Single substitutions in an antibody designed against a bacterial protein

The starting design is an antibody Fv modelled with loops from both chains lying across a helix and the neighbouring strands and loops of its target, a heavy metal-binding domain-containing protein from Leadbettera azotonutricia. All structures here are computed, and every binding outcome is inferred from them rather than measured.

Target sequence, possibly one domain of the protein: MTILGSVQCNFYSMTYLGAGRISRANKQQAYIELMKEANKMYEGNFDIRNITIAHVGINVEHGNEFTANGAVVLAKNSGGSN

Starting design: VH: EVQLVESGGGLVQPGRSLRLSCAASGFTFSSYDMHWARQVPGKGLEWVSGIGKYDSDIEYADSVKGRFAMSRDNAKNSLYLEMNSLRTEDTALYYCAKVEIPYDLGFTEYMDVWGQGTTVTVSS VL: DIQMTQSPSSLSASVGDRVTITCRASQSVGYFLSWYQQKPGKAPKLLINSQGTLQSGVPPWFSGSGSGTDFTLTISSLQPEDFATYYCQQDLFDPWTFGQGTKVEIK

The two are predicted to dock like this:
């Protein structure tokens, strides 16, 4: 596994289980948002591994705030060109 | 040894109800998410519903939402699926499954142990 | 919903053959894909989890590869006990979805 770097994002969701618990919807959104951030920084085929998510606060207008981190790795099925 | 034993299947007419049960043993039931999946004989597998170890995390496939209700009783090590307004397309072998979430902080959830299944036949 | 398409739908092979089964997702599922084996009359058995790890008791001649949309299960030397139907499953997007299955028959 070739590590290219790391990526972090924050996102909001109305879905939250409480007490630091991370729902499947939160996991889906974290992966999508991390991929958006990684696409700004890396070219070619990559993926994100070792993802962590934390609930960091509540926003009255946007809902619950989460932070997510991951390792950007070279994707095994890279077949594209930039 | 982790064991899951489903029961409560049978033959019913469309529009009727059934309640499936899954008896769990060999692991700390309350520490794990649990899912129901189903299989039409000779056809593929379909995820039906999942319940988190916390009672507020219950999700359903669109095809069953509003008709099925999943629940768990951690004191009895038991998982339940209340199936209402049954349709012929609900005919399947129903499995319960234990879900594993890897320690290394990956997001992956996979059904590492399945029961033997209980058959539901919905037919006029 | 994410559609998972397996190829081939069925195949026949001899003991000792190398067998390759592919699974294609309708959009990227990252690395969130697992493989299951189901023998006739039995419950599905997890072979390879979404982290690419062989489950305990799974023979070493099974391997999985791929990420994104294209994934491969390889049986490097088919044994008599390996005739079964094999399913891929993604766990990134709700609802979780399975491939339609690949039936492996022994000649």

Antibody residues carry the prefix H: or L: for the heavy or light chain, and unprefixed residues belong to the target. Numbering is sequential along each chain.

In the heavy chain, H:Phe107 lies against target Lys27, Ala30, Ile51 and Ile53, while CDR-H2 reaches Leu17 and Arg21. The light chain meets the helix at Gln28, Tyr31 and Ile32, and a strand at Asp47 and Arg49. Both chains form salt bridges with Arg24, through H:Glu59 and L:Asp94. Each mutant is made from, and compared with, the current lead, initially this design.

The first mutant, H:Leu105Glu, puts an acid in place of a CDR-H3 leucine that rests on target Thr52. The predicted verdict is that the change is inconsequential, and it is not kept. The pose shifts, the glutamate only grazes Ile51 and Ile53, and the backbone of H:Gly106 gains a hydrogen bond to Lys27, which may offset the lost packing.

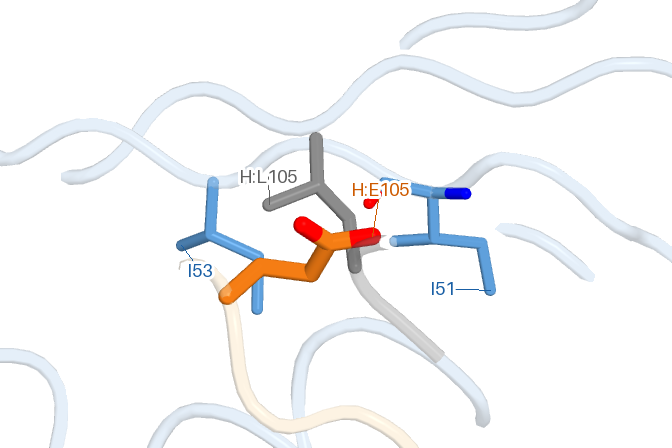
H:Leu105Glu near target Ile51 and Ile53, with the earlier binder laid onto the new pose, the old side chain gray, the new one orange and target residues blue. In every panel, a dashed line is a polar contact in that particular model; the text goes by what most predictions agree on, which may be fewer bonds.

H:Tyr54Asp replaces a CDR-H2 ring that lies against target Arg21. If this change is made, binding is likely to be comparable, so the lead stands. The aspartate forms a salt bridge with Arg21, and in the shifted pose H:Asp57 meets Ser23 and Arg24. Ring packing and charge pairing appear to serve about equally here.

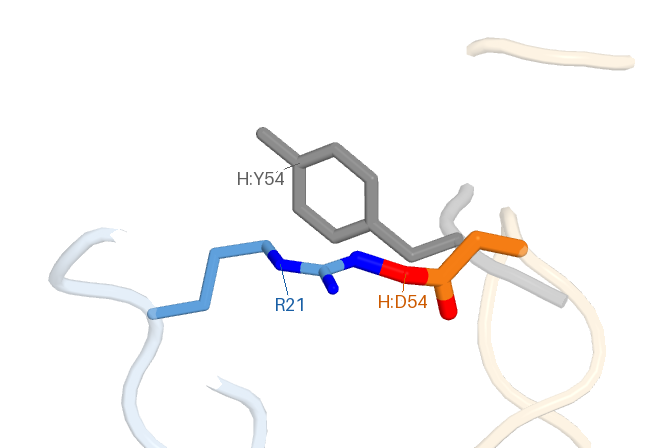
H:Tyr54Asp beside target Arg21.

L:Leu92Glu alters a CDR-L3 residue that contacts target Tyr31 and hydrogen-bonds through its backbone to Gln28. With this change, the antibody is predicted to grip the target worse, and leucine stays. The mutant cannot be placed reliably on the target. A plausible reason is that a carboxylate is costly to strip of water and poorly replaces hydrocarbon against an aromatic ring.

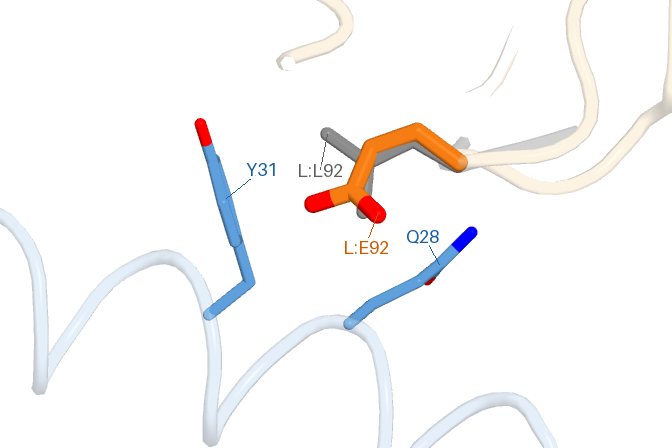
L:Leu92Glu laid onto the earlier pose, with target Gln28 and Tyr31.

H:Phe107Leu shrinks the CDR-H3 side chain lying among target Lys27, Ala30, Ile51 and Ile53. Against the current lead, this mutant ties on predicted affinity and is not adopted. Leucine no longer packs against Ala30, but it keeps the other partners and adds a hydrogen bond from its backbone to Lys27. The patch seems to accept a hydrophobic side chain with or without a ring.

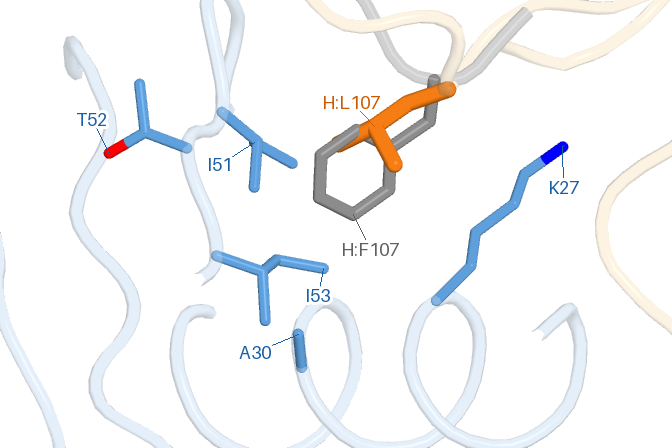
H:Phe107Leu among target Lys27, Ala30, Ile51, Thr52 and Ile53.

L:Leu92Val substitutes a smaller hydrophobic residue for the leucine beside target Gln28 and Tyr31. According to the model, it probably impairs recognition, and the lead is unchanged. No dependable pose emerges. Together with the glutamate result, this suggests that the position needs leucine's reach and shape as well as its nonpolar character.

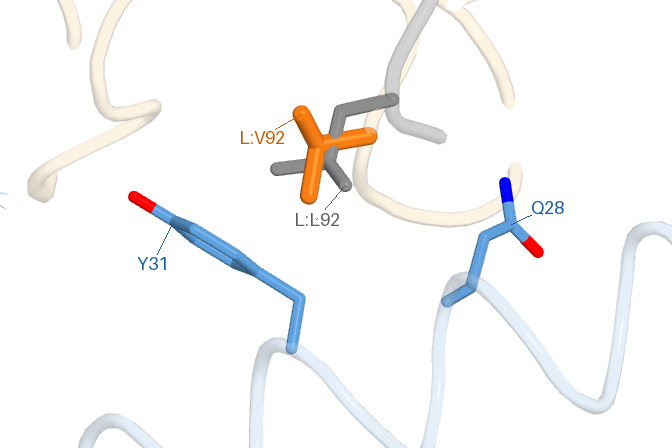
L:Leu92Val with target Gln28 and Tyr31.

L:Gly30Ser adds a small polar side chain where CDR-L1 just brushes target Tyr31 and Asp47. In short, worse binding is expected, so glycine remains. The mutant's placement is too uncertain for contacts to explain this. Glycine may allow a close approach, or a backbone conformation, that a side chain hinders.

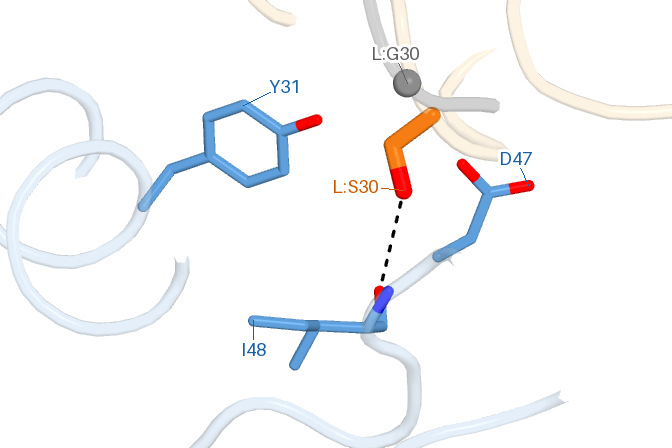
L:Gly30Ser near target Tyr31, Asp47 and Ile48.

H:Ser56Gly removes a CDR-H2 side chain in marginal contact with target Leu17 and Arg21. The computed verdict is neutral, and the change is set aside. Glycine makes no persistent contact with the target, so the serine was probably contributing little.

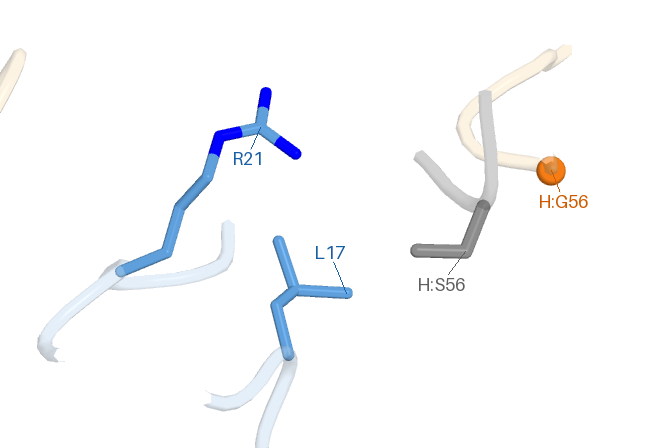
H:Ser56Gly near target Leu17 and Arg21.

L:Phe32Ile exchanges a CDR-L1 ring resting on target Tyr31 for a branched aliphatic side chain. If it is made, binding is predicted to be poorer, and the lead keeps phenylalanine. The model settles on no clear arrangement of the complex. Either the missing ring or isoleucine's branching next to the backbone could be responsible.

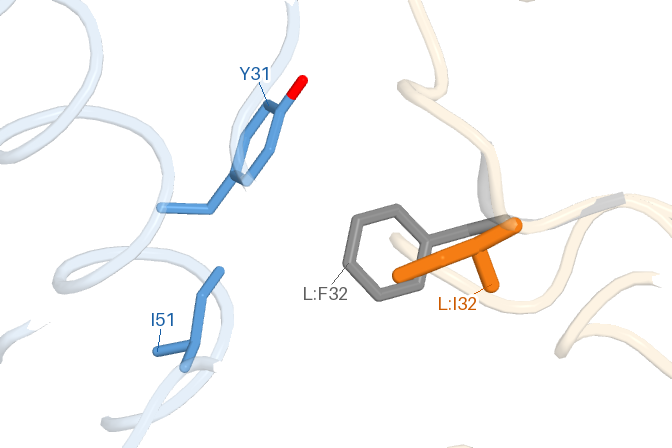
L:Phe32Ile laid onto the earlier pose, with target Tyr31 and Ile51.

L:Phe32Leu replaces the same ring on target Tyr31 with leucine. With it, the antibody is expected to hold the target about as well, and the lead stays. Leucine only skims Lys27, and as the pose shifts L:Tyr31 gains contact with Ile48 while H:Tyr54 loses Arg21. The ring thus looks dispensable, which points to beta branching as isoleucine's likelier difficulty.

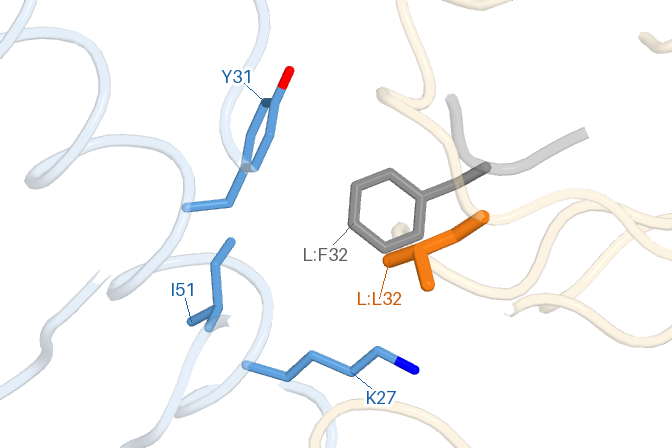
L:Phe32Leu with target Lys27, Tyr31 and Ile51.

L:Gly52Asp introduces an acid at a CDR-L2 position that has no consistent contact with the target. Against the current lead, it wins on predicted affinity and is carried forward. The aspartate forms a salt bridge with Arg49, and the pose adjusts to bring H:Phe107 against Thr52, L:Tyr31 against Ile48 and the framework residue L:Ser67 against Asp47. The new charge pair probably helps seat the light chain along this strand.

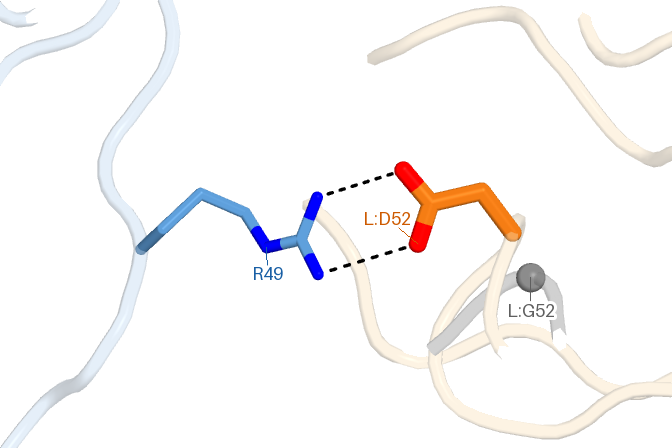
L:Gly52Asp beside target Arg49.

L:Gly30Gln places a long polar side chain at the glycine that lightly touches target Tyr31 and Asp47. In the model, it probably impairs recognition severely, and it is discarded. No trustworthy pose is found. As with serine, crowding or a distorted loop is a plausible cause.

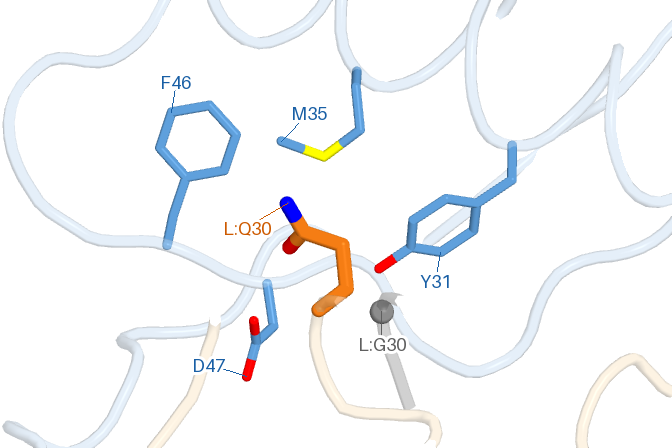
L:Gly30Gln near target Tyr31, Met35, Phe46 and Asp47.

L:Gly30Ala adds a methyl group at the same site next to target Tyr31 and Asp47. Put briefly, the prediction is worse binding, and glycine is retained. The complex is again poorly defined. Since even a small nonpolar group is disfavored, the position appears to depend on glycine's lack of bulk or its backbone freedom.

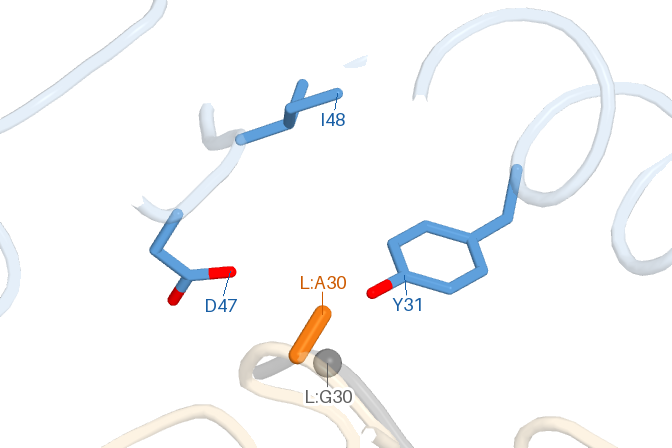
L:Gly30Ala near target Tyr31, Asp47 and Ile48.

L:Phe93Trp enlarges a CDR-L3 ring that, in the current lead, lies on target Gln28. The computed verdict is beneficial, and this mutant becomes the lead. Tryptophan keeps Gln28 and also reaches Tyr31 and Ile32. These residues sit on adjacent turns of the helix, and the broader indole probably covers their shared face more fully.

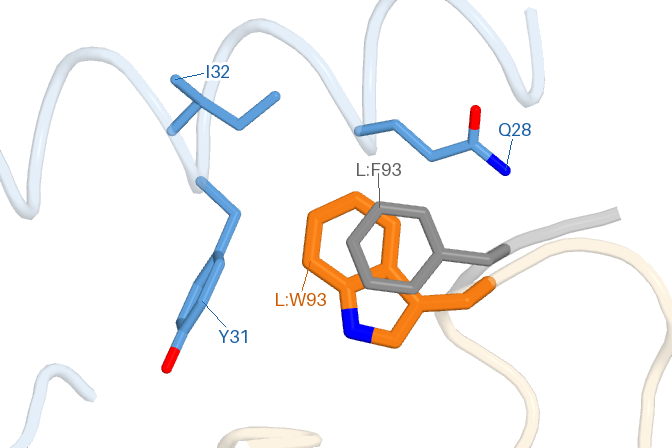
L:Phe93Trp with target Gln28, Tyr31 and Ile32.

L:Tyr31Ser shortens a CDR-L1 residue that now lies against target Arg49 and Ile51 and hydrogen-bonds to the Ile51 backbone. If this change is made, binding is expected to be poorer, so tyrosine stays. Serine retains only the Arg49 contact. Without the ring, its hydroxyl presumably cannot reach the Ile51 backbone, and nonpolar packing is lost too.

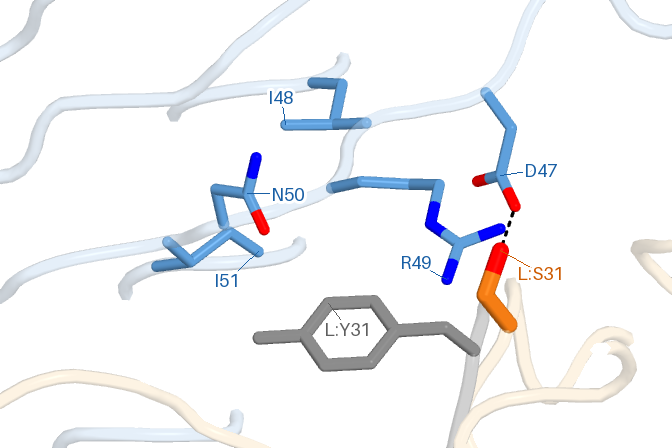
L:Tyr31Ser beside the target segment from Asp47 to Ile51.

H:Ser56Asp puts an acid at a CDR-H2 serine that has no stable target contact in the current lead. With it, the antibody is predicted to grip the target better, and the change joins the lead. The aspartate rests on Leu17 and forms a salt bridge with Arg21. Nearby, H:Asp57 gains a salt bridge and a backbone hydrogen bond to Arg24, and H:Tyr103 bonds to the Ile22 backbone, although L:Trp96 loses contact with Arg24. Given the neutral result for glycine, the benefit probably comes from adding a charge suited to this basic patch rather than from removing serine.

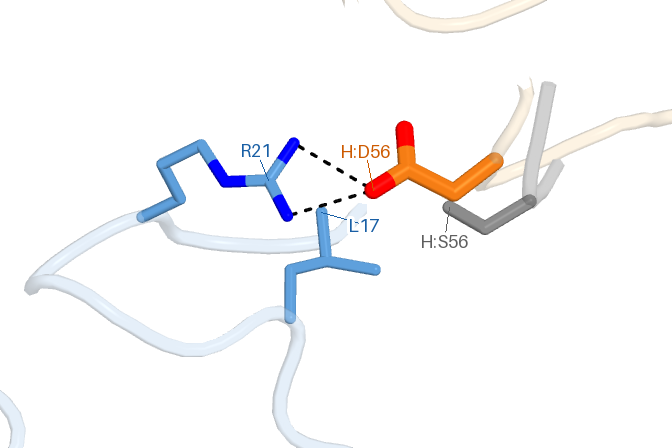
H:Ser56Asp with target Leu17 and Arg21.

L:Tyr31Trp enlarges the tyrosine that contacts target Ile48, Arg49 and Ile51 and bonds to the Ile51 backbone. Against the current lead, this mutant loses on modelled affinity and is dropped. Tryptophan touches Arg49 and Val73 but gives up Ile48 and Ile51, and the hydrogen bonds from H:Tyr103 to Ile22 and L:Ser67 to Asp47 disappear. With serine also disfavored, the site seems to need tyrosine's combination of ring and terminal hydroxyl.

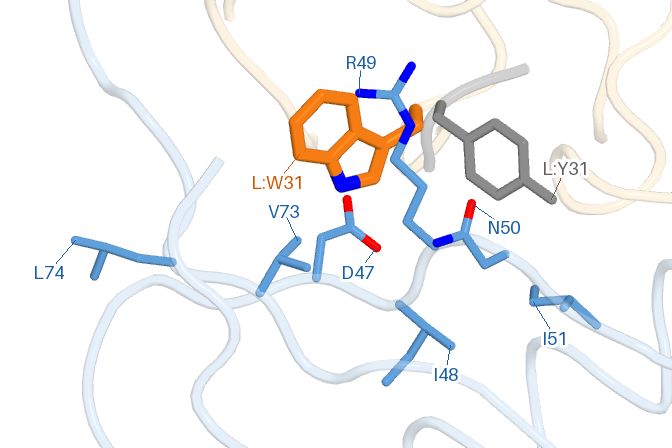
L:Tyr31Trp with target Asp47 to Ile51, Val73 and Leu74.

The best design combines L:Gly52Asp, L:Phe93Trp and H:Ser56Asp. It is predicted to bind far better than the starting design, with moderate confidence in the modelled interface.

Final design: VH: EVQLVESGGGLVQPGRSLRLSCAASGFTFSSYDMHWARQVPGKGLEWVSGIGKYDDDIEYADSVKGRFAMSRDNAKNSLYLEMNSLRTEDTALYYCAKVEIPYDLGFTEYMDVWGQGTTVTVSS VL: DIQMTQSPSSLSASVGDRVTITCRASQSVGYFLSWYQQKPGKAPKLLINSQDTLQSGVPPWFSGSGSGTDFTLTISSLQPEDFATYYCQQDLWDPWTFGQGTKVEIK

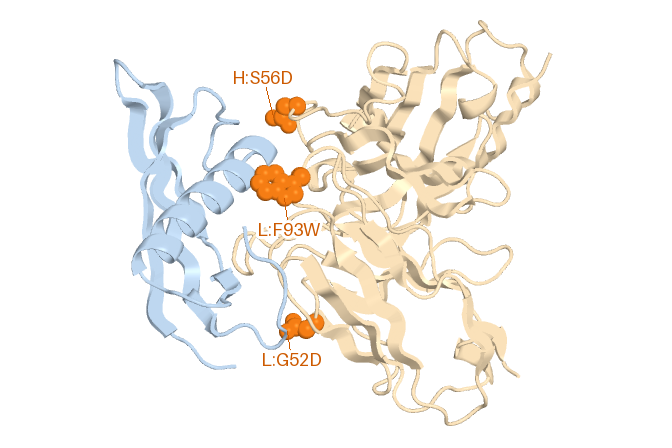
The final complex, with the target pale blue, the antibody pale orange and side chains that differ from the start as orange spheres.

The predictions favor acidic side chains facing this target's basic residues: L:Asp52 at Arg49, H:Asp56 at Arg21, and, in the final model, H:Asp57, H:Glu109 and L:Asp91 around Arg24 and Lys27. Added acids help at positions that previously lacked a stable contact. Where they replace existing packing, they are neutral at H:54 and H:105 and unfavorable at L:92.

Between these charges, the predictions favor nonpolar surfaces of particular shapes. The helix face of Gln28, Tyr31 and Ile32 prefers tryptophan at L:93 and leucine at L:92, while the patch around Ile51 and Ile53 accepts phenylalanine or leucine at H:107. Tyrosine suits L:31, where it both packs and bonds to the target backbone, and L:30 is best left as glycine. The changes they weigh against are an added side chain at L:30, serine or tryptophan at L:31, charge at L:92, and beta-branched replacements at L:32 and L:92.